Fitting a nanobody to the GTPase Der

The surface this nanobody covers is a patchwork of helices, strands and loops, where oily side chains lie beside charged ones and stretches of exposed backbone. It belongs to an EngA-type G domain of the GTPase Der from Kosmotoga olearia.

The target sequence: ATVLIVGRPNVGKSTLFNRLVGGRRAIIDDQPGVTRDFVFGRVFWQHKSFEVVDTCGLFDSPKDIIEEKMKEVTLALLSEGDLLLFVVDGRKGLTSADMDIAETLRKSKKRVILVANKVENVDKFTLEVLPELYSLGFGEPIPISAEHGLNIDVLLEKIIKTLEEAG

The starting nanobody: EVKLVESGGGLVQPGGSLRLSCAASGFTFSEAVMAWYRQTPGKQRDLVADINRSGITFYGDSVKGRFTISRDNTKNTVYLQMNSLKPEDTAVYYCTAVWWDIRRGLSLVKSWGQGTQVTVSS

Co-folded model of the target and the binder:
Amino acid sequence: ATVLIVGRPNVGKSTLFNRLVGGRRAIIDDQPGVTRDFVFGRVFWQHKSFEVVDTCGLFDSPKDIIEEKMKEVTLALLSEGDLLLFVVDGRKGLTSADMDIAETLRKSKKRVILVANKVENVDKFTLEVLPELYSLGFGEPIPISAEHGLNIDVLLEKIIKTLEEAG
Amino acid sequence: EVKLVESGGGLVQPGGSLRLSCAASGFTFSEAVMAWYRQTPGKQRDLVADINRSGITFYGDSVKGRFTISRDNTKNTVYLQMNSLKPEDTAVYYCTAVWWDIRRGLSLVKSWGQGTQVTVSS
């Protein structure tokens, strides 16, 4: 099963990728030679595994969202994944770019786990940020701190459960 | 009072091994991300390795394959097994703990030990 990490720049996608692949026994597939924009790794947790892809640079340019040709490429890449992790900034909240990405992800019809990264105070997050995250339409976000390794186990449990439900 | 006490540092020849220990008290050890950082004079502290409550580990690039972090929740202790030591591993090694503290509205708390010196030289 393949999980794609997506989101606008500076939400911590690469930090999360490194955490998931981490120091556990990671079998990092060689880049397939398909593009140099993606980094692949394998995540092992509790005798289960899945492939994770950092989509490096996807959604970094407005062209990825606006241009018709780039929309087709973006949707094709999203179709390669079994599950999408949509990473947003859980401290500062959403930007207009997050809203545009969310619309694209909804069109993909893929299952999405909303991940709120950089959460430093969960009560403050719950009061000030969480309500707008619900408006994205992907259900309850999972708060984490990829930098500090907080709540990564909760995210892994959700990923595995979601993949198993899909078959 | 949060207390983190490192031990196991010392002088070792290149290629040698050391095992660092950090005894912890004053917080719920089993809920924290435990970590080792290191610092050489004049430089920032660098993350060496951490391990979360479920045993998920993360290593800095310079130590992957040579160092192993582990924890024993029954002894409230985190360990760093350091093999194939190099002169560039010479540093003060600090134990840390990070958690969301329920008493502070689940605010992030990070605590540091006093450090233990590791010296790798011939």

Every structure and binding outcome here is computed rather than measured. Each trial mutates the current lead, the best design so far, and mutated positions always belong to the nanobody, whose binding loops are CDR1, CDR2 and CDR3. Numbering runs sequentially along each chain, not by an antibody scheme.

What happens with I to W at position 56, L to D at 106 and S to Q at 107? I56 rests against target W45, D153 and L156. L106 holds target V122 through both side chain and backbone, while S107 grazes target E120 and N121.

Prediction: The modelled interaction gets much weaker, with no reliable placement of the nanobody. The blame cannot be divided among the three mutations.

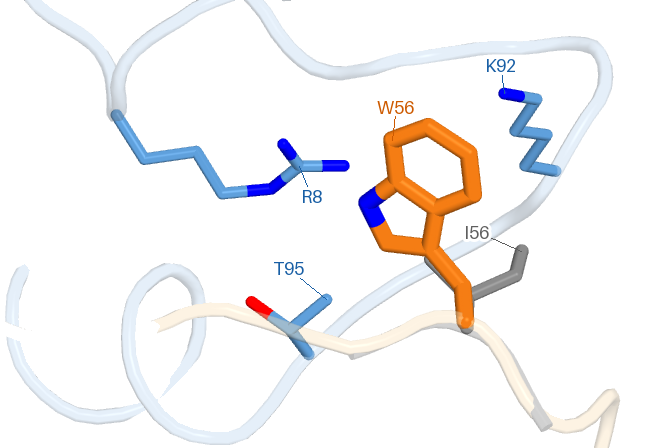
I to W at position 56, with the old side chain gray, the new one orange and target R8, K92 and T95 blue. These views use one predicted model apiece and draw its polar contacts as dashes; the text follows the consensus of the predictions, so the two can differ.

What about F to W at position 58? This CDR2 ring lies against target helix residues N18 and R19.

Prediction: The mutation is predicted to be harmful, and the pose becomes uncertain. The larger ring may fit poorly against the helix.

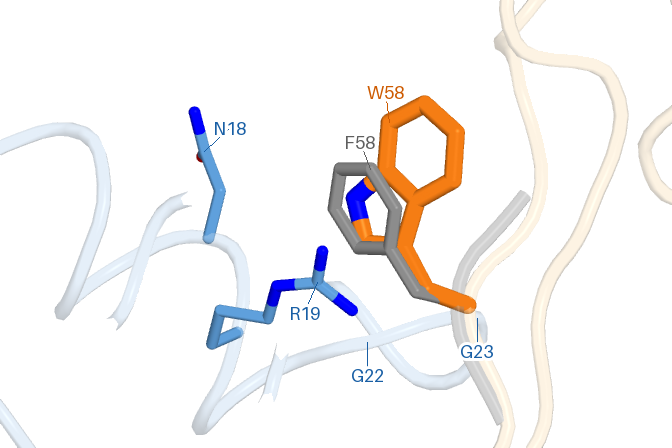
F to W at position 58, with target N18, R19 and G22.

How does CDR3 take I to V at position 102, L to Y at 106 and V to G at 109? Only L106 has a steady partner, target V122.

Prediction: The modelled interaction is far weaker, with no dependable pose. Tyrosine might crowd the target, or the other mutations might unsettle the loop.

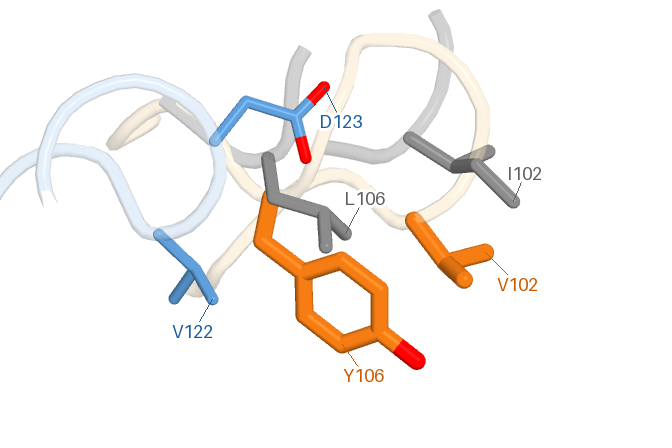
L to Y at position 106 and I to V at 102, with target V122 and D123.

What does V to Q at position 33 do? This CDR1 valine sits against target loop residues G149 and L150.

Prediction: It comes out as very harmful, leaving the placement in doubt. A longer, polar side chain probably suits this close, oily contact badly.

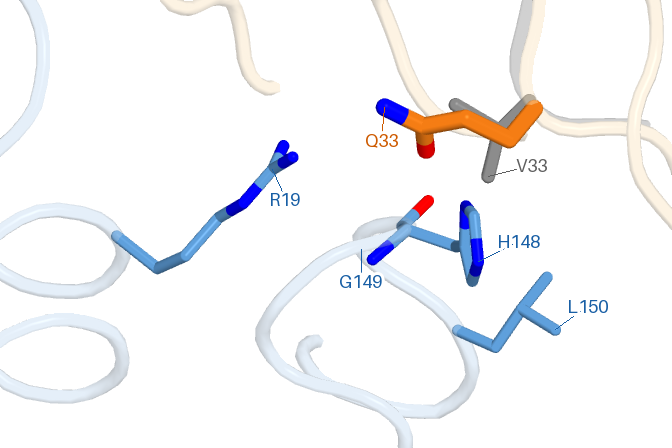
V to Q at position 33, with target H148, G149 and L150.

And W to N at position 100? This CDR3 tryptophan touches target V119, V122, I144, L150 and N151, and hydrogen bonds to the backbone of that V119.

Prediction: The modelled interaction weakens sharply, and no trustworthy pose remains. Asparagine can hydrogen bond, but is probably too small and polar to cover this patch.

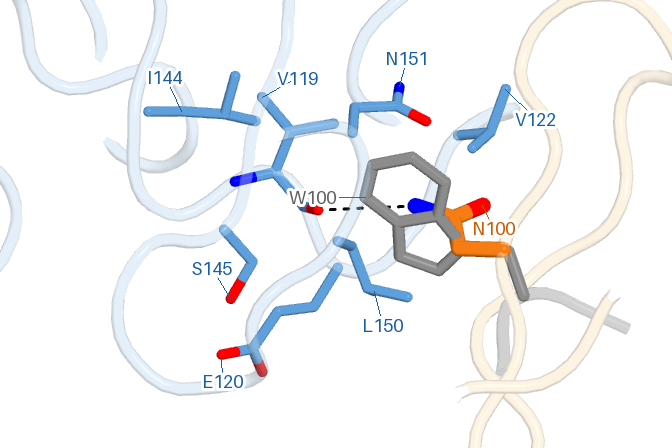
W to N at position 100, with target V119, V122, I144 and L150.

What follows from D to Y at position 50? D50, in CDR2, forms a salt bridge with target R19.

Prediction: This is predicted to be very harmful, with no settled arrangement of the two proteins. Lost charge, added bulk or both could be responsible.

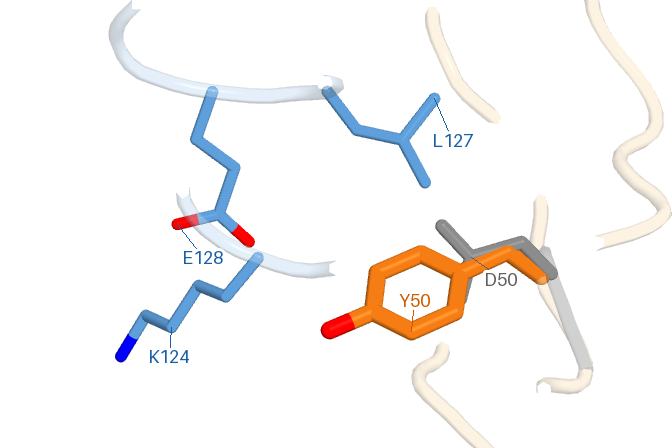
D to Y at position 50, with target K124, L127 and E128.

How about R to K at position 53, I to W at 56 and L to G at 106? R53 forms a salt bridge with target D153, I56 meets target W45, D153 and L156, and L106 holds target V122.

Prediction: The modelled interaction gets stronger, and this design replaces the start as the current lead. W56 lies against target L20, W45 and L156, G106 keeps the backbone hydrogen bond to target V122, and K53 only brushes target D153. Fuller coverage of the oily patch is a plausible reason, though no mutation is isolated. W56 also appears in the first trial, so its companions evidently matter.

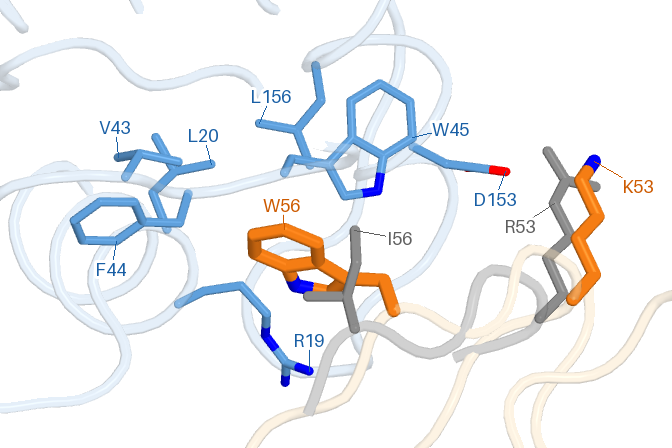
I to W at position 56 and R to K at 53, with target L20, W45, D153 and L156.

What does F to Q at position 58 bring? The ring still rests on target N18 and R19.

Prediction: The modelled interaction gets weaker. Q58 keeps only target R19, nanobody V33 loses target L150, and nanobody K64 nears the like-charged target R24, although nanobody K110 gains contact with target H148. With tryptophan also faring worse, phenylalanine's size and shape seem to suit this spot.

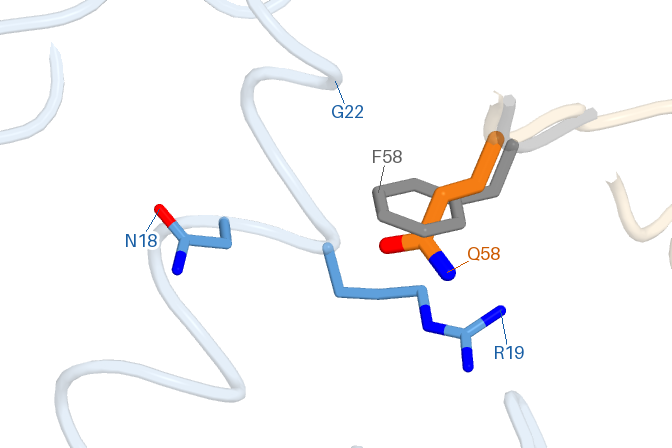
F to Q at position 58, with target N18, R19 and G22.

What comes of W to I at position 56, G to R at 106 and K to R at 110? W56 covers target L20, W45 and L156, G106 bonds to the backbone of target V122, and K110 skims target H148.

Prediction: The combination is predicted to be harmful, and its pose is unreliable. Less bulk at 56 or more at 106 could explain it.

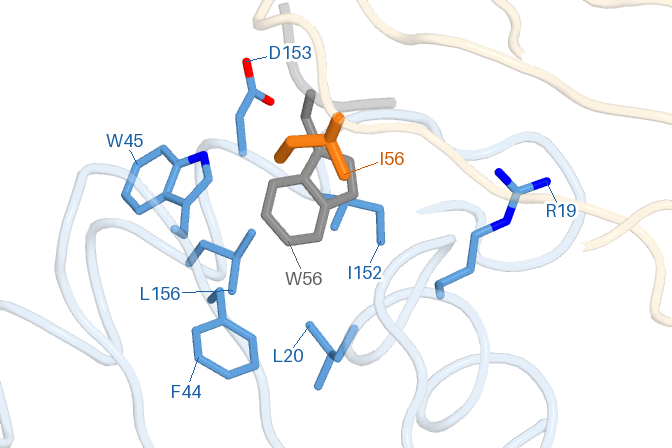
W to I at position 56, with target L20, W45 and L156.

What if W to N at position 56 accompanies K to R at 110? Again, W56 starts on the oily patch around target W45, and K110 just reaches target H148.

Prediction: The pair looks roughly harmless, and the current lead stays. However, the nanobody sits differently: N56 hydrogen bonds to the backbone of target K92, while R110 bonds to the backbone of target S96 and forms a salt bridge with target D100. This says little about what the original site tolerates.

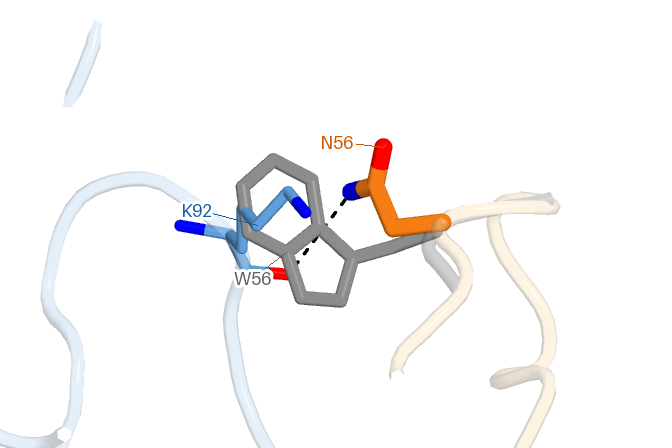
W to N at position 56, with target K92.

How do V to P at position 33 and S to K at 54 fare? V33 touches target L150, and S54 hydrogen bonds to target D153.

Prediction: The modelled interaction becomes far weaker, without a convincing pose. Proline may distort CDR1, or lysine may be too long for the serine's place.

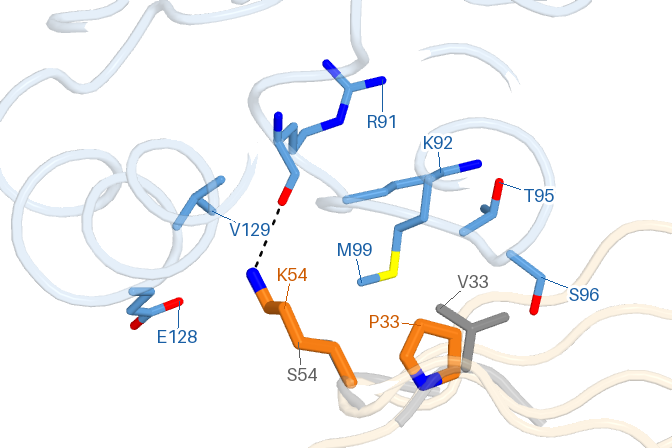
V to P at position 33 and S to K at 54, with target R91, K92, M99 and E128.

What about N to D at position 52 with V to A at 98? N52 lightly touches target G149 and D153, while V98 presses against target H148 and L150.

Prediction: The pair is predicted to be very helpful, and both mutations enter the current lead. D52 contacts target D153 despite their shared negative charge, and A98 only grazes the valine's partners. Nanobody K110 gains a hydrogen bond to target H148, while nanobody S54 loses its bond to target D153. Alanine may make room for the lysine's contact, but the contacts do not readily explain so large a gain.

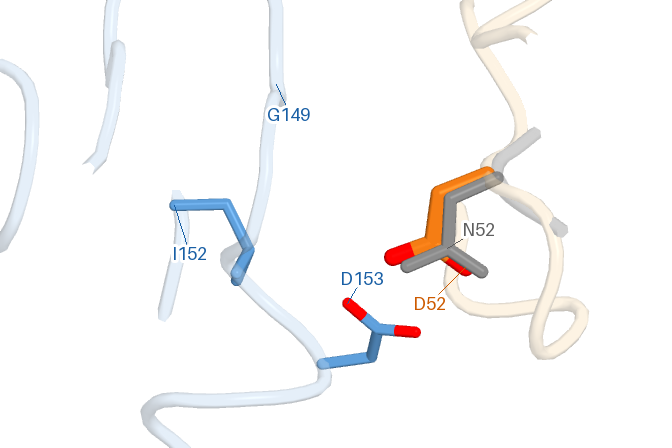
N to D at position 52, with target G149, I152 and D153.

What happens with D to V at position 50, D to Q at 52 and K to Y at 53? In the current lead, D50 pairs with target R19, D52 touches target D153, and K53 forms a salt bridge with that same aspartate.

Prediction: The modelled interaction gets much weaker, and the placement is unclear. Removing both salt bridges is a likely cause.

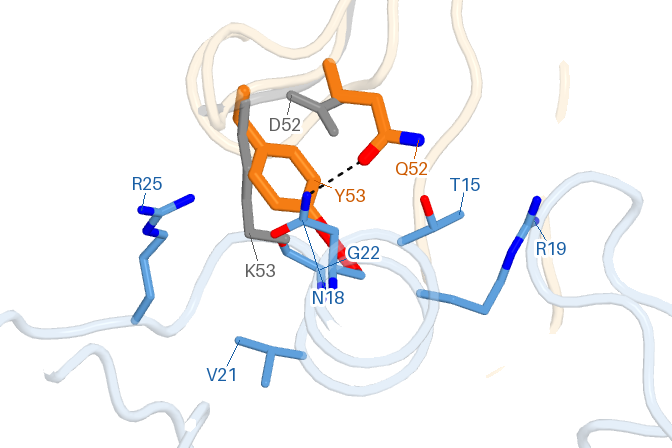
K to Y at position 53 and D to Q at 52, with target N18, R19 and R25.

What does K to S at position 110 change? K110 leans on target H148 and hydrogen bonds to it.

Prediction: The mutation is predicted to be about harmless, but is not carried forward. S110 scarcely reaches the histidine, and nanobody V33 loses target G149. New contacts may compensate: nanobody F58 and K64 meet target G22, and nanobody A98 meets target H148.

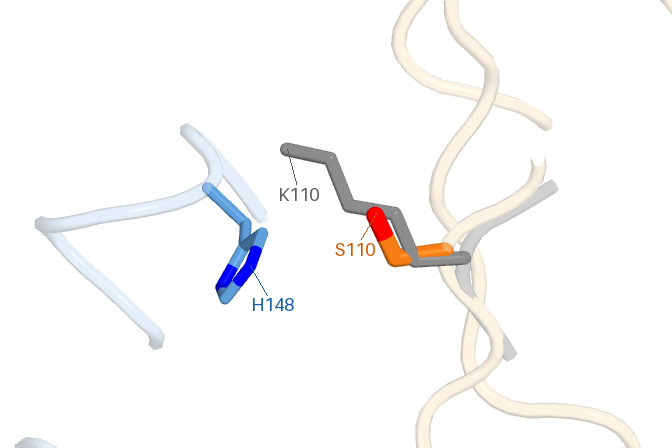
K to S at position 110, with target H148.

And K to R at position 53? K53 lies against target D153 in a salt bridge.

Prediction: The modelled interaction gets slightly stronger, making this the current lead. The restored arginine keeps the salt bridge and adds a hydrogen bond to target N151, perhaps because its broad tip can reach both.

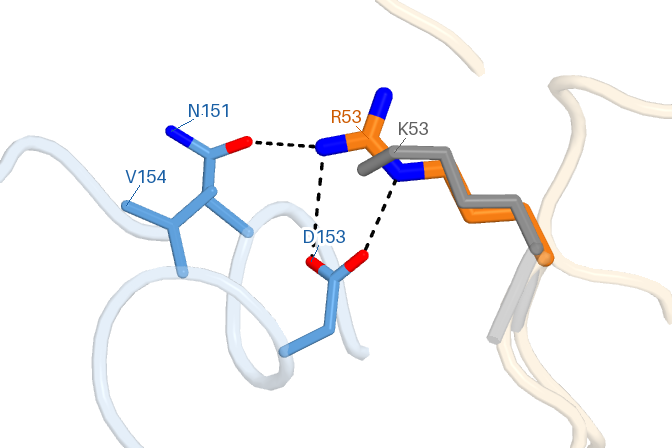
K to R at position 53, with target N151, D153 and V154.

That design is the best overall, with a confidently modelled interface and a predicted interaction far stronger than the start's. It carries N to D at position 52, I to W at 56, V to A at 98 and L to G at 106.

Its sequence: EVKLVESGGGLVQPGGSLRLSCAASGFTFSEAVMAWYRQTPGKQRDLVADIDRSGWTFYGDSVKGRFTISRDNTKNTVYLQMNSLKPEDTAVYYCTAAWWDIRRGGSLVKSWGQGTQVTVSS

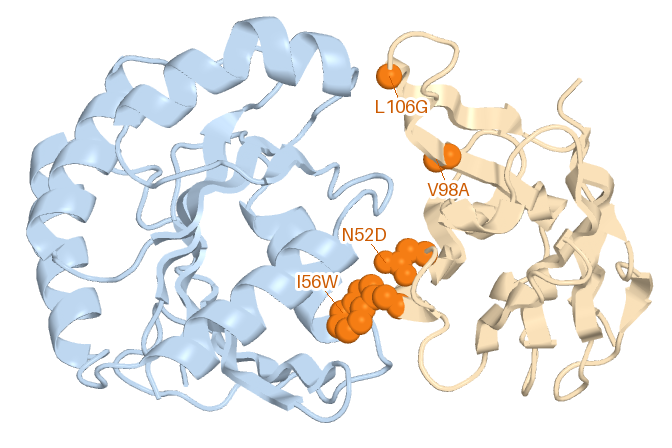
The final complex, with the target pale blue, the nanobody pale orange and side chains that differ from the start as orange spheres.

The predictions favor a binder with tryptophans over two oily patches: W100 on target V119, V122, I144 and L150, and W56 on target L20, V43, W45 and L156. Around these, they favor a compact V33, phenylalanine at 58, an acidic D50 facing target R19 and a basic residue at 53, with arginine slightly ahead, facing target D153. Nanobody G106 and L108 add backbone hydrogen bonds to target V122 and E120, while position 110 accepts lysine or serine. D52 and A98 are supported only as a pair, and W56 and G106 only in combination.

The clearest things to avoid in the binder are glutamine at 33, tyrosine at 50 and asparagine at 100, followed by tryptophan or glutamine at 58. Aspartate, tyrosine and arginine at 106 appear only in combinations predicted to bind more weakly, so they deserve caution too.